Substitutions in a minibinder against a Cytophagales STAS domain-containing protein

The target was a STAS domain-containing protein from Cytophagales.

Target sequence: MEFKVEKNEQFALIELKETSLNQENSADFESIIRKLFREGYGNMIVEFSSIDELDGFGISVIRKANKICLNELGLFIIVTKDQAIIDQLDGAKIEDLTVMPTVQEAIDAVYLNELENDFQSDEDDEYDHGEYGGGASEEDY

Starting binder sequence: NDERRRLILYRRFIRILRIIYRRLKKVAGDEEEFEEAKRRFKERAMRIISRLQNPELREELIEMANYFFQ

The predicted pose of the binder on its target:
Amino acid sequence: MEFKVEKNEQFALIELKETSLNQENSADFESIIRKLFREGYGNMIVEFSSIDELDGFGISVIRKANKICLNELGLFIIVTKDQAIIDQLDGAKIEDLTVMPTVQEAIDAVYLNELENDFQSDEDDEYDHGEYGGGASEEDY
Amino acid sequence: NDERRRLILYRRFIRILRIIYRRLKKVAGDEEEFEEAKRRFKERAMRIISRLQNPELREELIEMANYFFQ
Repeated sequence: MEFKVEKNEQFALIELKETSLNQENSADFESIIRKLFREGYGNMIVEFSSIDELDGFGISVIRKANKICLNELGLFIIVTKDQAIIDQLDGAKIEDLTVMPTVQEAIDAVYLNELENDFQSDEDDEYDHGEYGGGASEEDY
Repeated sequence: NDERRRLILYRRFIRILRIIYRRLKKVAGDEEEFEEAKRRFKERAMRIISRLQNPELREELIEMANYFFQ
């Protein structure tokens, strides 16, 4: 499978150079996702604009990748403007899948998700009446 | 161009404001704690909003945050 990866502290950006995601290459794609996850990337942006064919094996891997990221409170984002692909993904009923038309908007989704997690984490850390004194390990209040 | 996708980002920010509202509500009975929480939460939100790539989104979320935290 032909691809490029750009990495930073916030996300991994995967540029697919293939025209399809199908039975022939879905296992390779899954291996890329799992490797990035093991390297500590909970946010993954996939540039999908070269993909014009997607089958059930490709959808299955996208569903798995989405779940991997969501379980770590991160996002798995597909970047495409191809309406046929968007319609297929919508029809697949993949829970909480994020699809954006540009990498710029995908990056903004990552930043907003991080902000949401920051405030949600404070709530989960039980700041009720100040019992848990972990505020120093987070951003300023 | 794609208003539907932009709406997804706005919906996420509204969800963030709901979380912040619940946090502020927990301390609403203590004016000093309430004002401190408001200041801290606004600073945290603004720090992330300033990093947004889309300038129209950034400007609109700044306005929403300023109104919310007034």

All structures and outcomes here come from computational prediction, and none was measured experimentally.

The first variant changed the binder's Ile19 to Ala, Leu52 to Phe and Gln53 to Arg, with the starting design as the reference. Ile19 had rested against target Glu116, Phe119 and Gln120, and Leu52 against Asp108 and Leu112. Gln53 had touched Ile107 and hydrogen-bonded through its backbone to Gln104 and Asp108. The modelled interface deteriorated sharply. No reliable binding arrangement emerged, so the cause could not be traced to any one substitution.

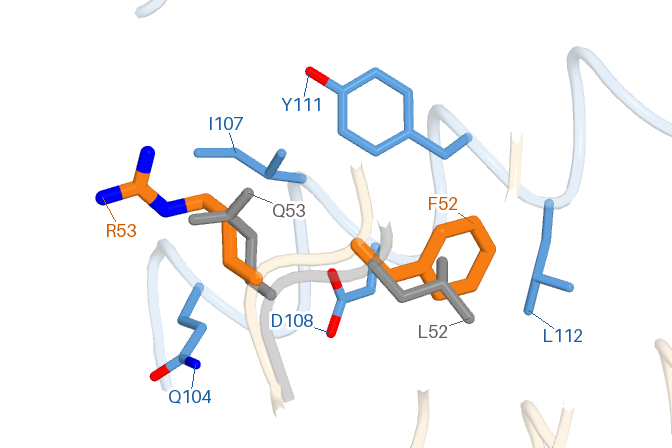
Binder Gln53 to Arg and Leu52 to Phe near target Gln104, Asp108 and Leu112, with old side chains gray, new ones orange and target residues blue. Dashes in these pictures mark polar contacts in a single prediction; only those that persist from model to model count as bonds in the text.

Gln53, in the binder's loop beside target Gln104, Ile107 and Asp108, was next changed to Lys alone. This left the modelled interface essentially unchanged. Lys53 still lay against Gln104 and Ile107 and kept the backbone hydrogen bond to Asp108, suggesting that neither the glutamine amide nor the bond to Gln104 was essential.

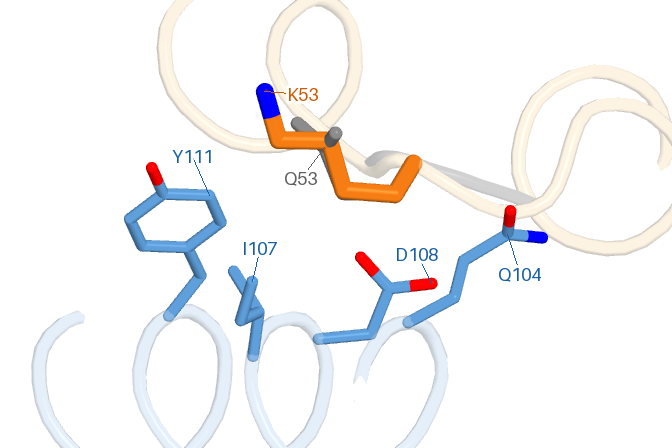
Binder Gln53 to Lys, with target Gln104, Ile107, Asp108 and Tyr111.

Another variant combined Arg44 to Tyr, Arg51 to Leu and Leu57 to Lys. In the second helix, Arg44 had formed salt bridges with target Asp118 and Asp122 and touched Phe119, while Arg51 leaned on Tyr111. Leu57, in the third helix, had met Asp108. A steep deterioration of the modelled interface followed, and the binder could not be placed with confidence. Removing positive charge beside the aspartates may have contributed, but this was not isolated.

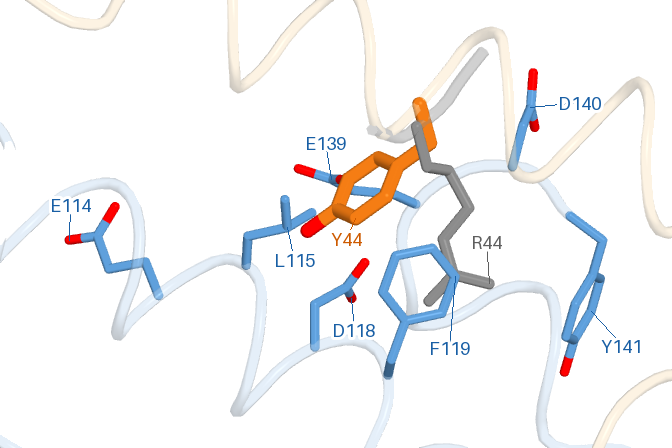
Binder Arg44 to Tyr, with the variant overlaid on the earlier design's pose, near target Leu115, Asp118 and Phe119.

Arg12 to Met, Ile48 to Thr and Gln53 to Leu came together. Arg12, in the first helix, had touched target Leu112, hydrogen-bonded to Asn113 and paired with Glu116. Ile48 had sat against Tyr111 and Leu115, and Gln53 against Gln104, Ile107 and Asp108. The modelled interface improved, and this variant became the reference, carrying all three substitutions forward. Met12 gave up the polar bonds but lay across Ala109, Leu112 and Asn113. Thr48 kept the same neighbors, and Leu53 met Gln104 and Ile107 while retaining the backbone bond to Asp108. Nonpolar side chains at 12 and 53 plausibly suited these partly hydrophobic surfaces, though no single substitution could be credited.

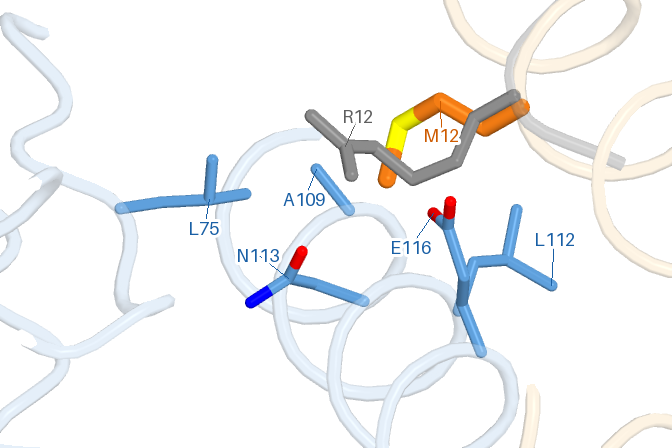
Binder Arg12 to Met, with target Ala109, Leu112, Asn113 and Glu116.

In the new reference, Arg44 touched target Phe119 and paired with Asp122. With Arg44 to Lys, the modelled interface held steady. Lys44 preserved both interactions and also reached Leu115, so either long, positive side chain appeared to serve.

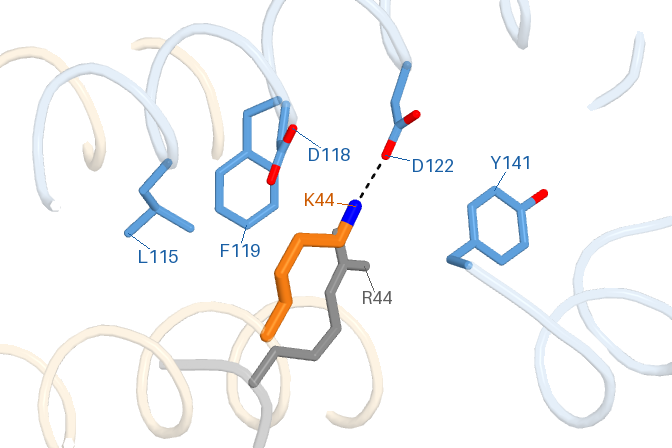
Binder Arg44 to Lys, with target Leu115, Asp118, Phe119 and Asp122.

Phe13 to Glu replaced a first-helix residue that only grazed target Leu112. The modelled interface deteriorated. Glu13 made no lasting contact with the target, and binder Leu9 and Ile16 lost their contacts with Leu112 and Phe119, respectively. The phenylalanine may have supported the neighboring hydrophobic side chains in a way that a carboxylate could not.

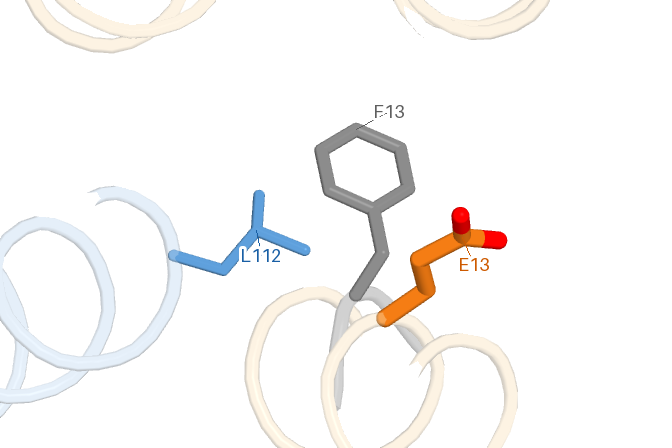
Binder Phe13 to Glu, with target Leu112.

The next variant carried Asp2 to Arg, Lys26 to Glu and Leu61 to Pro. Asp2 had brushed target Pro101, Lys26 had formed a salt bridge with Glu126, and Leu61 had rested on Leu112. Here the modelled interface deteriorated severely, leaving no dependable pose. Proline could have disrupted the third helix, and Glu26 could have repelled Glu126, but these possibilities were not separated.

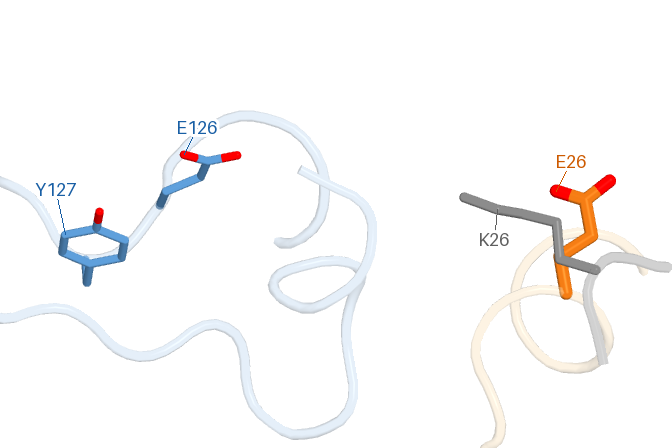
Binder Lys26 to Glu, with target Glu126 and Tyr127.

Arg15 to Ser, Ile16 to Tyr and Leu53 to Val were then combined. Arg15 had paired with target Glu116, Ile16 had nestled among Leu112, Leu115, Glu116 and Phe119, and Leu53 had met Gln104, Ile107 and Asp108. The result was a large deterioration of the modelled interface. Ser15 offered Glu116 a hydrogen bond in place of the salt bridge, Tyr16 retained only Leu115 and Phe119, and Val53 kept the loop's contacts. The lost charge pair and a poorer fit at 16 were both plausible causes.

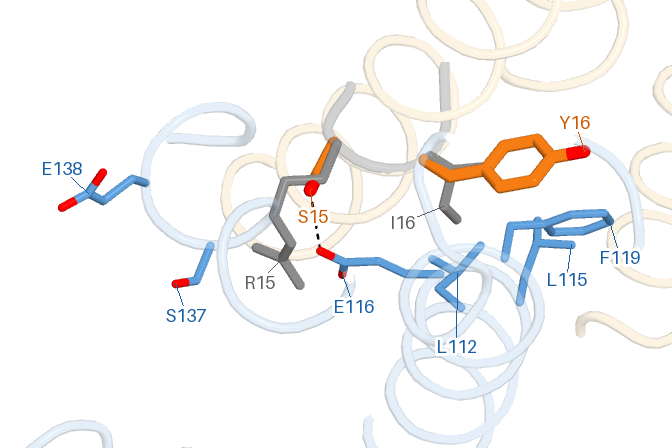
Binder Ile16 to Tyr and Arg15 to Ser, with target Leu112, Leu115, Glu116 and Phe119.

Within the first helix, one variant changed Arg15 to Ile, Ile20 to Val and Arg22 to Tyr. The arginines had formed salt bridges with target Glu116 and Glu123, respectively, and Ile20 had touched Phe119. The modelled interface deteriorated markedly. Val20 still reached Phe119, but neither Ile15 nor Tyr22 held a contact, and binder Ile8 and Ile16 parted from Met100 and Leu115. Losing positive charge along this acidic stretch may have let the helix shift.

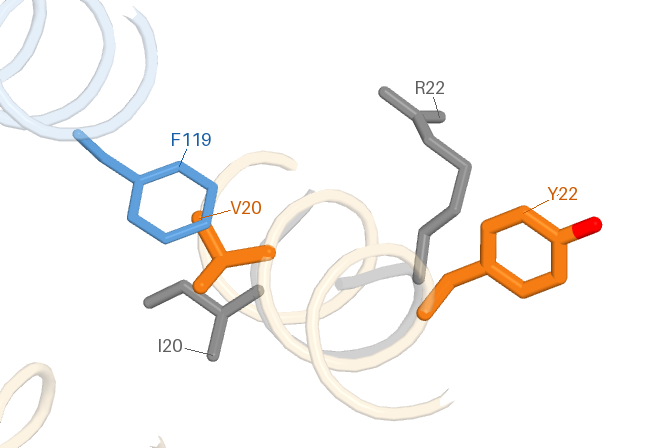
Binder Arg22 to Tyr and Ile20 to Val near target Phe119, with the old binder overlaid on the new pose.

Ile20 to Val was also tried with Arg4 to Ile and Phe41 to Lys. Arg4 had no stable target contact, while Ile20 and Phe41 both met target Phe119. No appreciable change appeared in the modelled interface. Ile4 made no contact, Val20 and Lys41 both touched Phe119, and Lys41 paired with Asp122 as binder Arg23 and Arg44 lost their bridges to it. One charge partner seemed to replace the others. The tolerance of Val20 here also pointed toward the arginine substitutions as the trouble in the preceding variant.

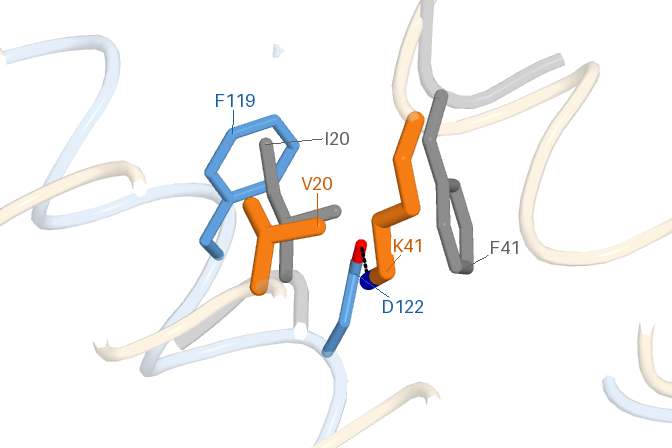
Binder Phe41 to Lys and Ile20 to Val, with target Phe119 and Asp122.

Arg5 to Phe, Ile19 to Phe and Arg44 to Lys followed. Arg5 had hydrogen-bonded to the backbone of target Val99 and lain against Met100 and Pro101. Ile19 had touched Glu116, Phe119 and Gln120, and Arg44 had met Phe119 and Asp122. The modelled interface stayed about level. Phe5 covered Val99, Met100 and Pro101, Phe19 exchanged Phe119 for Ala136, and Lys44 touched Leu115 and Phe119 without a salt bridge. New nonpolar contact may have offset the lost interactions.

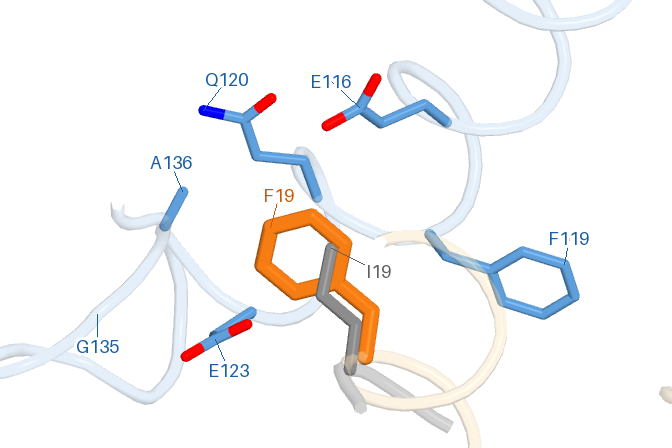
Binder Ile19 to Phe, with target Glu116, Phe119, Gln120 and Ala136.

Aromatic residues were introduced through Ile20 to Tyr, Lys26 to Phe and Leu53 to Tyr. Ile20 had contacted target Phe119, Lys26 had paired with Glu126, and Leu53 had met Gln104, Ile107 and Asp108. The modelled interface deteriorated greatly. Tyr20 only skimmed Phe119, Phe26 traded the salt bridge for contact with Tyr127, and Tyr53 kept the loop's contacts, although binder Leu57 left Asp108. The bulkier rings may have fitted poorly, but their individual effects were unresolved.

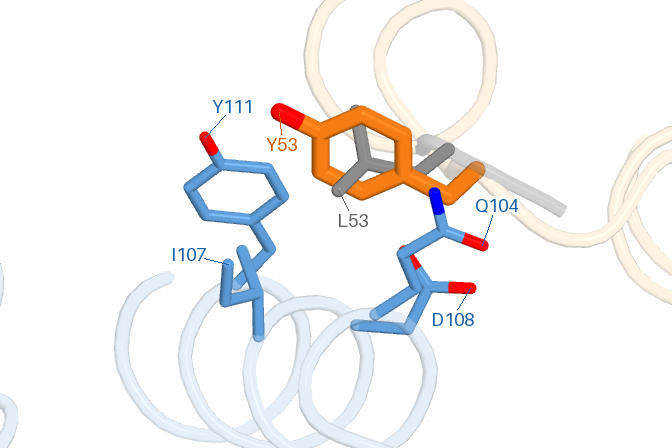
Binder Leu53 to Tyr, with target Gln104, Ile107, Asp108 and Tyr111.

A further variant joined Asn1 to Ser, Leu9 to Met and Ala45 to Thr. Asn1 and Ala45 had made marginal contact with target Gln83 and Leu115, respectively, whereas Leu9 sat among Met100, Asp108, Ala109 and Leu112. The modelled interface was much the same. Ser1 held no contact, Thr45 grazed Leu115 and Phe119, and Met9 gained Glu105 while losing Leu112, apparently filling the site about as well as leucine.

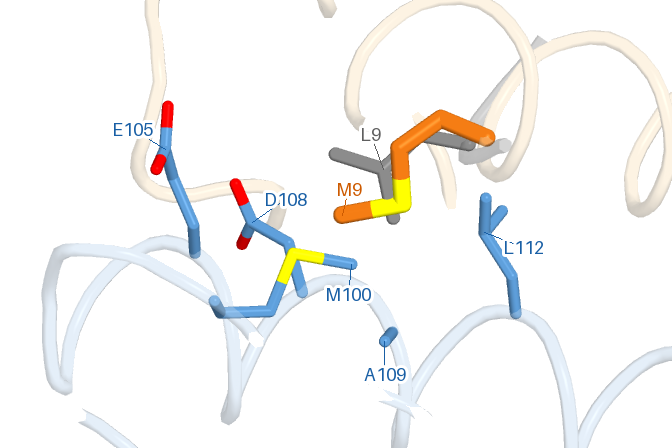
Binder Leu9 to Met, with target Met100, Glu105, Asp108, Ala109 and Leu112.

Arg11 to Leu altered a first-helix residue with no persistent target contact. It made little difference to the modelled interface. Leu11 likewise did not engage the target. Binder Arg22 lost its bridge to Glu123, which suggested that this pairing was dispensable.

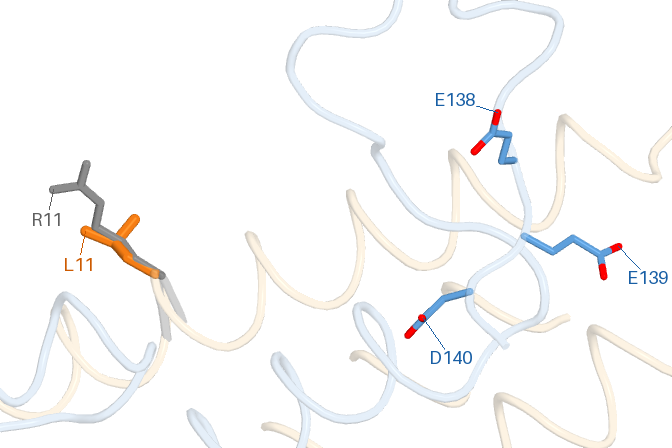
Binder Arg11 to Leu, with target Glu138, Glu139 and Asp140.

Leu9 to Met was then tested alone, at the site formed by target Met100, Asp108, Ala109 and Leu112. The modelled interface neither improved nor deteriorated appreciably. Met9 kept all but Leu112, supporting the inference that a similarly sized hydrophobic side chain was acceptable.

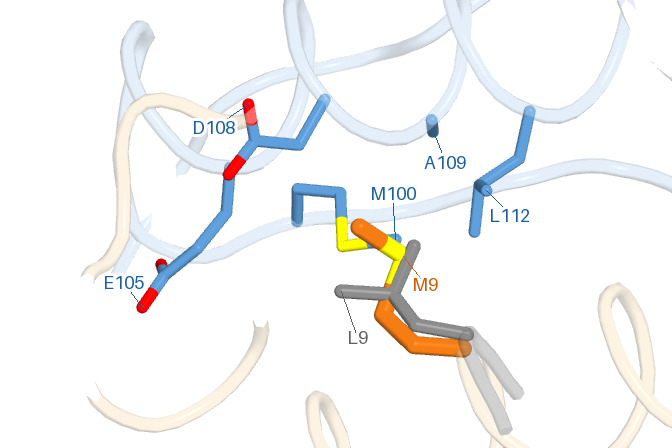
Binder Leu9 to Met, with target Met100, Asp108, Ala109 and Leu112.

Asn1 to Gln, Arg5 to Gln and Arg11 to Tyr made up another variant. Asn1 had brushed target Gln83, Arg5 had engaged Val99, Met100 and Pro101, and Arg11 had no regular partner. The modelled interface deteriorated substantially. Gln1 and Tyr11 made no stable contacts, and Gln5 touched Pro101 and Glu105. Farther along the helix, binder Ile16 lost Leu115 and Phe119. A smaller polar residue at 5 may have anchored the helix less well, though the other substitutions could have contributed.

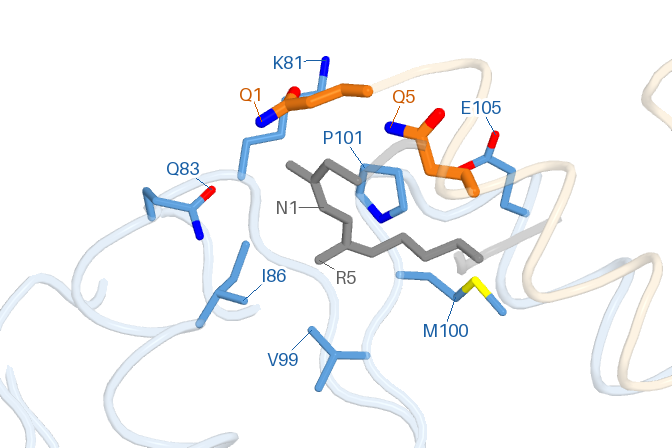
Binder Arg5 to Gln and Asn1 to Gln, with target Gln83, Val99, Met100, Pro101 and Glu105.

Arg5 to Trp, made alone, replaced the side chain that bonded to the backbone of target Val99 and touched Met100 and Pro101. The modelled interface improved, and the variant became the reference. Trp5 lay against Pro101 and Glu105, and binder Asn54 gained a hydrogen bond to Glu105. Gln5 had reached the same residues, so the benefit probably lay in how they were covered. The broad indole ring could offer proline more surface than glutamine or the smaller ring of phenylalanine.

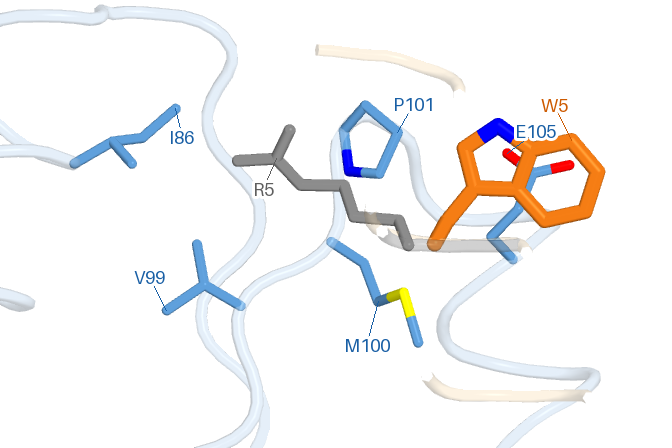
Binder Arg5 to Trp, with target Val99, Met100, Pro101 and Glu105.

On this reference, Lys25 to Glu, Arg44 to Lys and Arg51 to Lys were combined. Lys25 had no steady partner, Arg44 paired with target Asp118 and touched Phe119, and Arg51 rested on Tyr111. The modelled interface remained comparable. Glu25 made no contact, Lys44 lay against Leu115, Asp118 and Phe119 without a salt bridge, and Lys51 kept Tyr111. The lysines' hydrocarbon stems probably supplied similar packing.

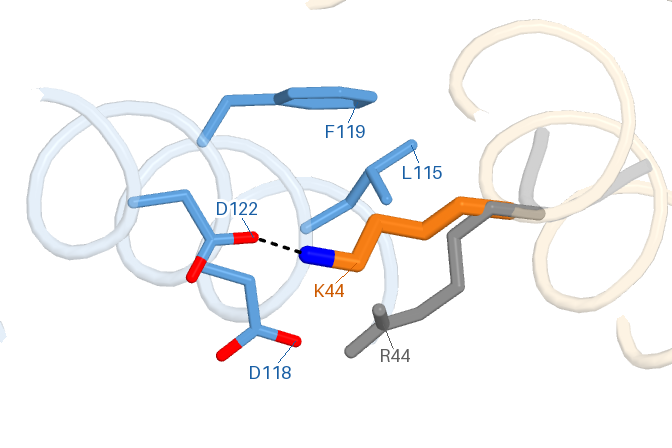
Binder Arg44 to Lys, with target Leu115, Asp118, Phe119 and Asp122.

Tyr21 to Arg and Glu33 to Gly were also tried with Arg44 to Lys. Neither Tyr21 nor Glu33 had consistently touched the target, while Arg44 met target Asp118 and Phe119. Again the modelled interface was largely unaffected. Arg21 and Gly33 made no stable contacts, and Lys44 touched Leu115 and Phe119 and paired with Asp122. The choice of aspartate partner seemed to matter little.

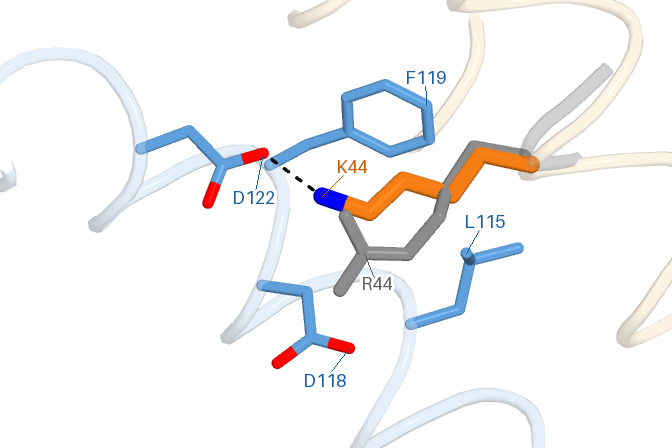
Binder Arg44 to Lys, with target Leu115, Asp118, Phe119 and Asp122.

The best design overall carried Arg5 to Trp, Arg12 to Met, Ile48 to Thr and Gln53 to Leu. Its modelled interface was greatly improved over the start and was predicted with confidence.

Final binder sequence: NDERWRLILYRMFIRILRIIYRRLKKVAGDEEEFEEAKRRFKERAMRTISRLLNPELREELIEMANYFFQ

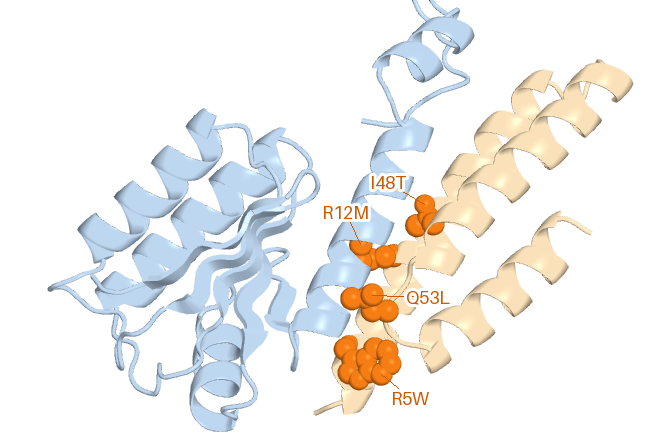
The whole final complex, with the target pale blue, the binder pale orange and side chains that differ from the start as orange spheres.

The predictions favored a binder that covered the target helix from Gln104 to Gln120, along with neighboring Met100 and Pro101. Hydrophobic side chains carried the center: Ile8 and Leu or Met at 9 against target Met100, Met12 over Ala109 and Leu112, Ile16 among Leu112, Leu115 and Phe119, and Ile19 and Ile20 beside Phe119. Binder Leu52 and Leu61 also covered Leu112, while Thr48 and Arg51 met Tyr111. Tryptophan at 5, against Pro101, was the only substitution to improve the modelled interface on its own. The loop at 53 and 54 bonded through its backbone to target Asp108, with Leu53 beside Ile107.

Around this center, the predictions favored keeping Arg15 opposite target Glu116 and a long, positive side chain at 44 near Asp118, Phe119 and Asp122. The clearest thing to avoid was glutamate in place of the binder's Phe13, despite that residue's slight direct contact. Other warnings came only from combined substitutions: removing the positive charge at 15, 26 or 44, placing tyrosine at 16, 20 or 53, glutamine at 5 or proline at 61, and disturbing Ile19, Leu52 and the adjoining loop together.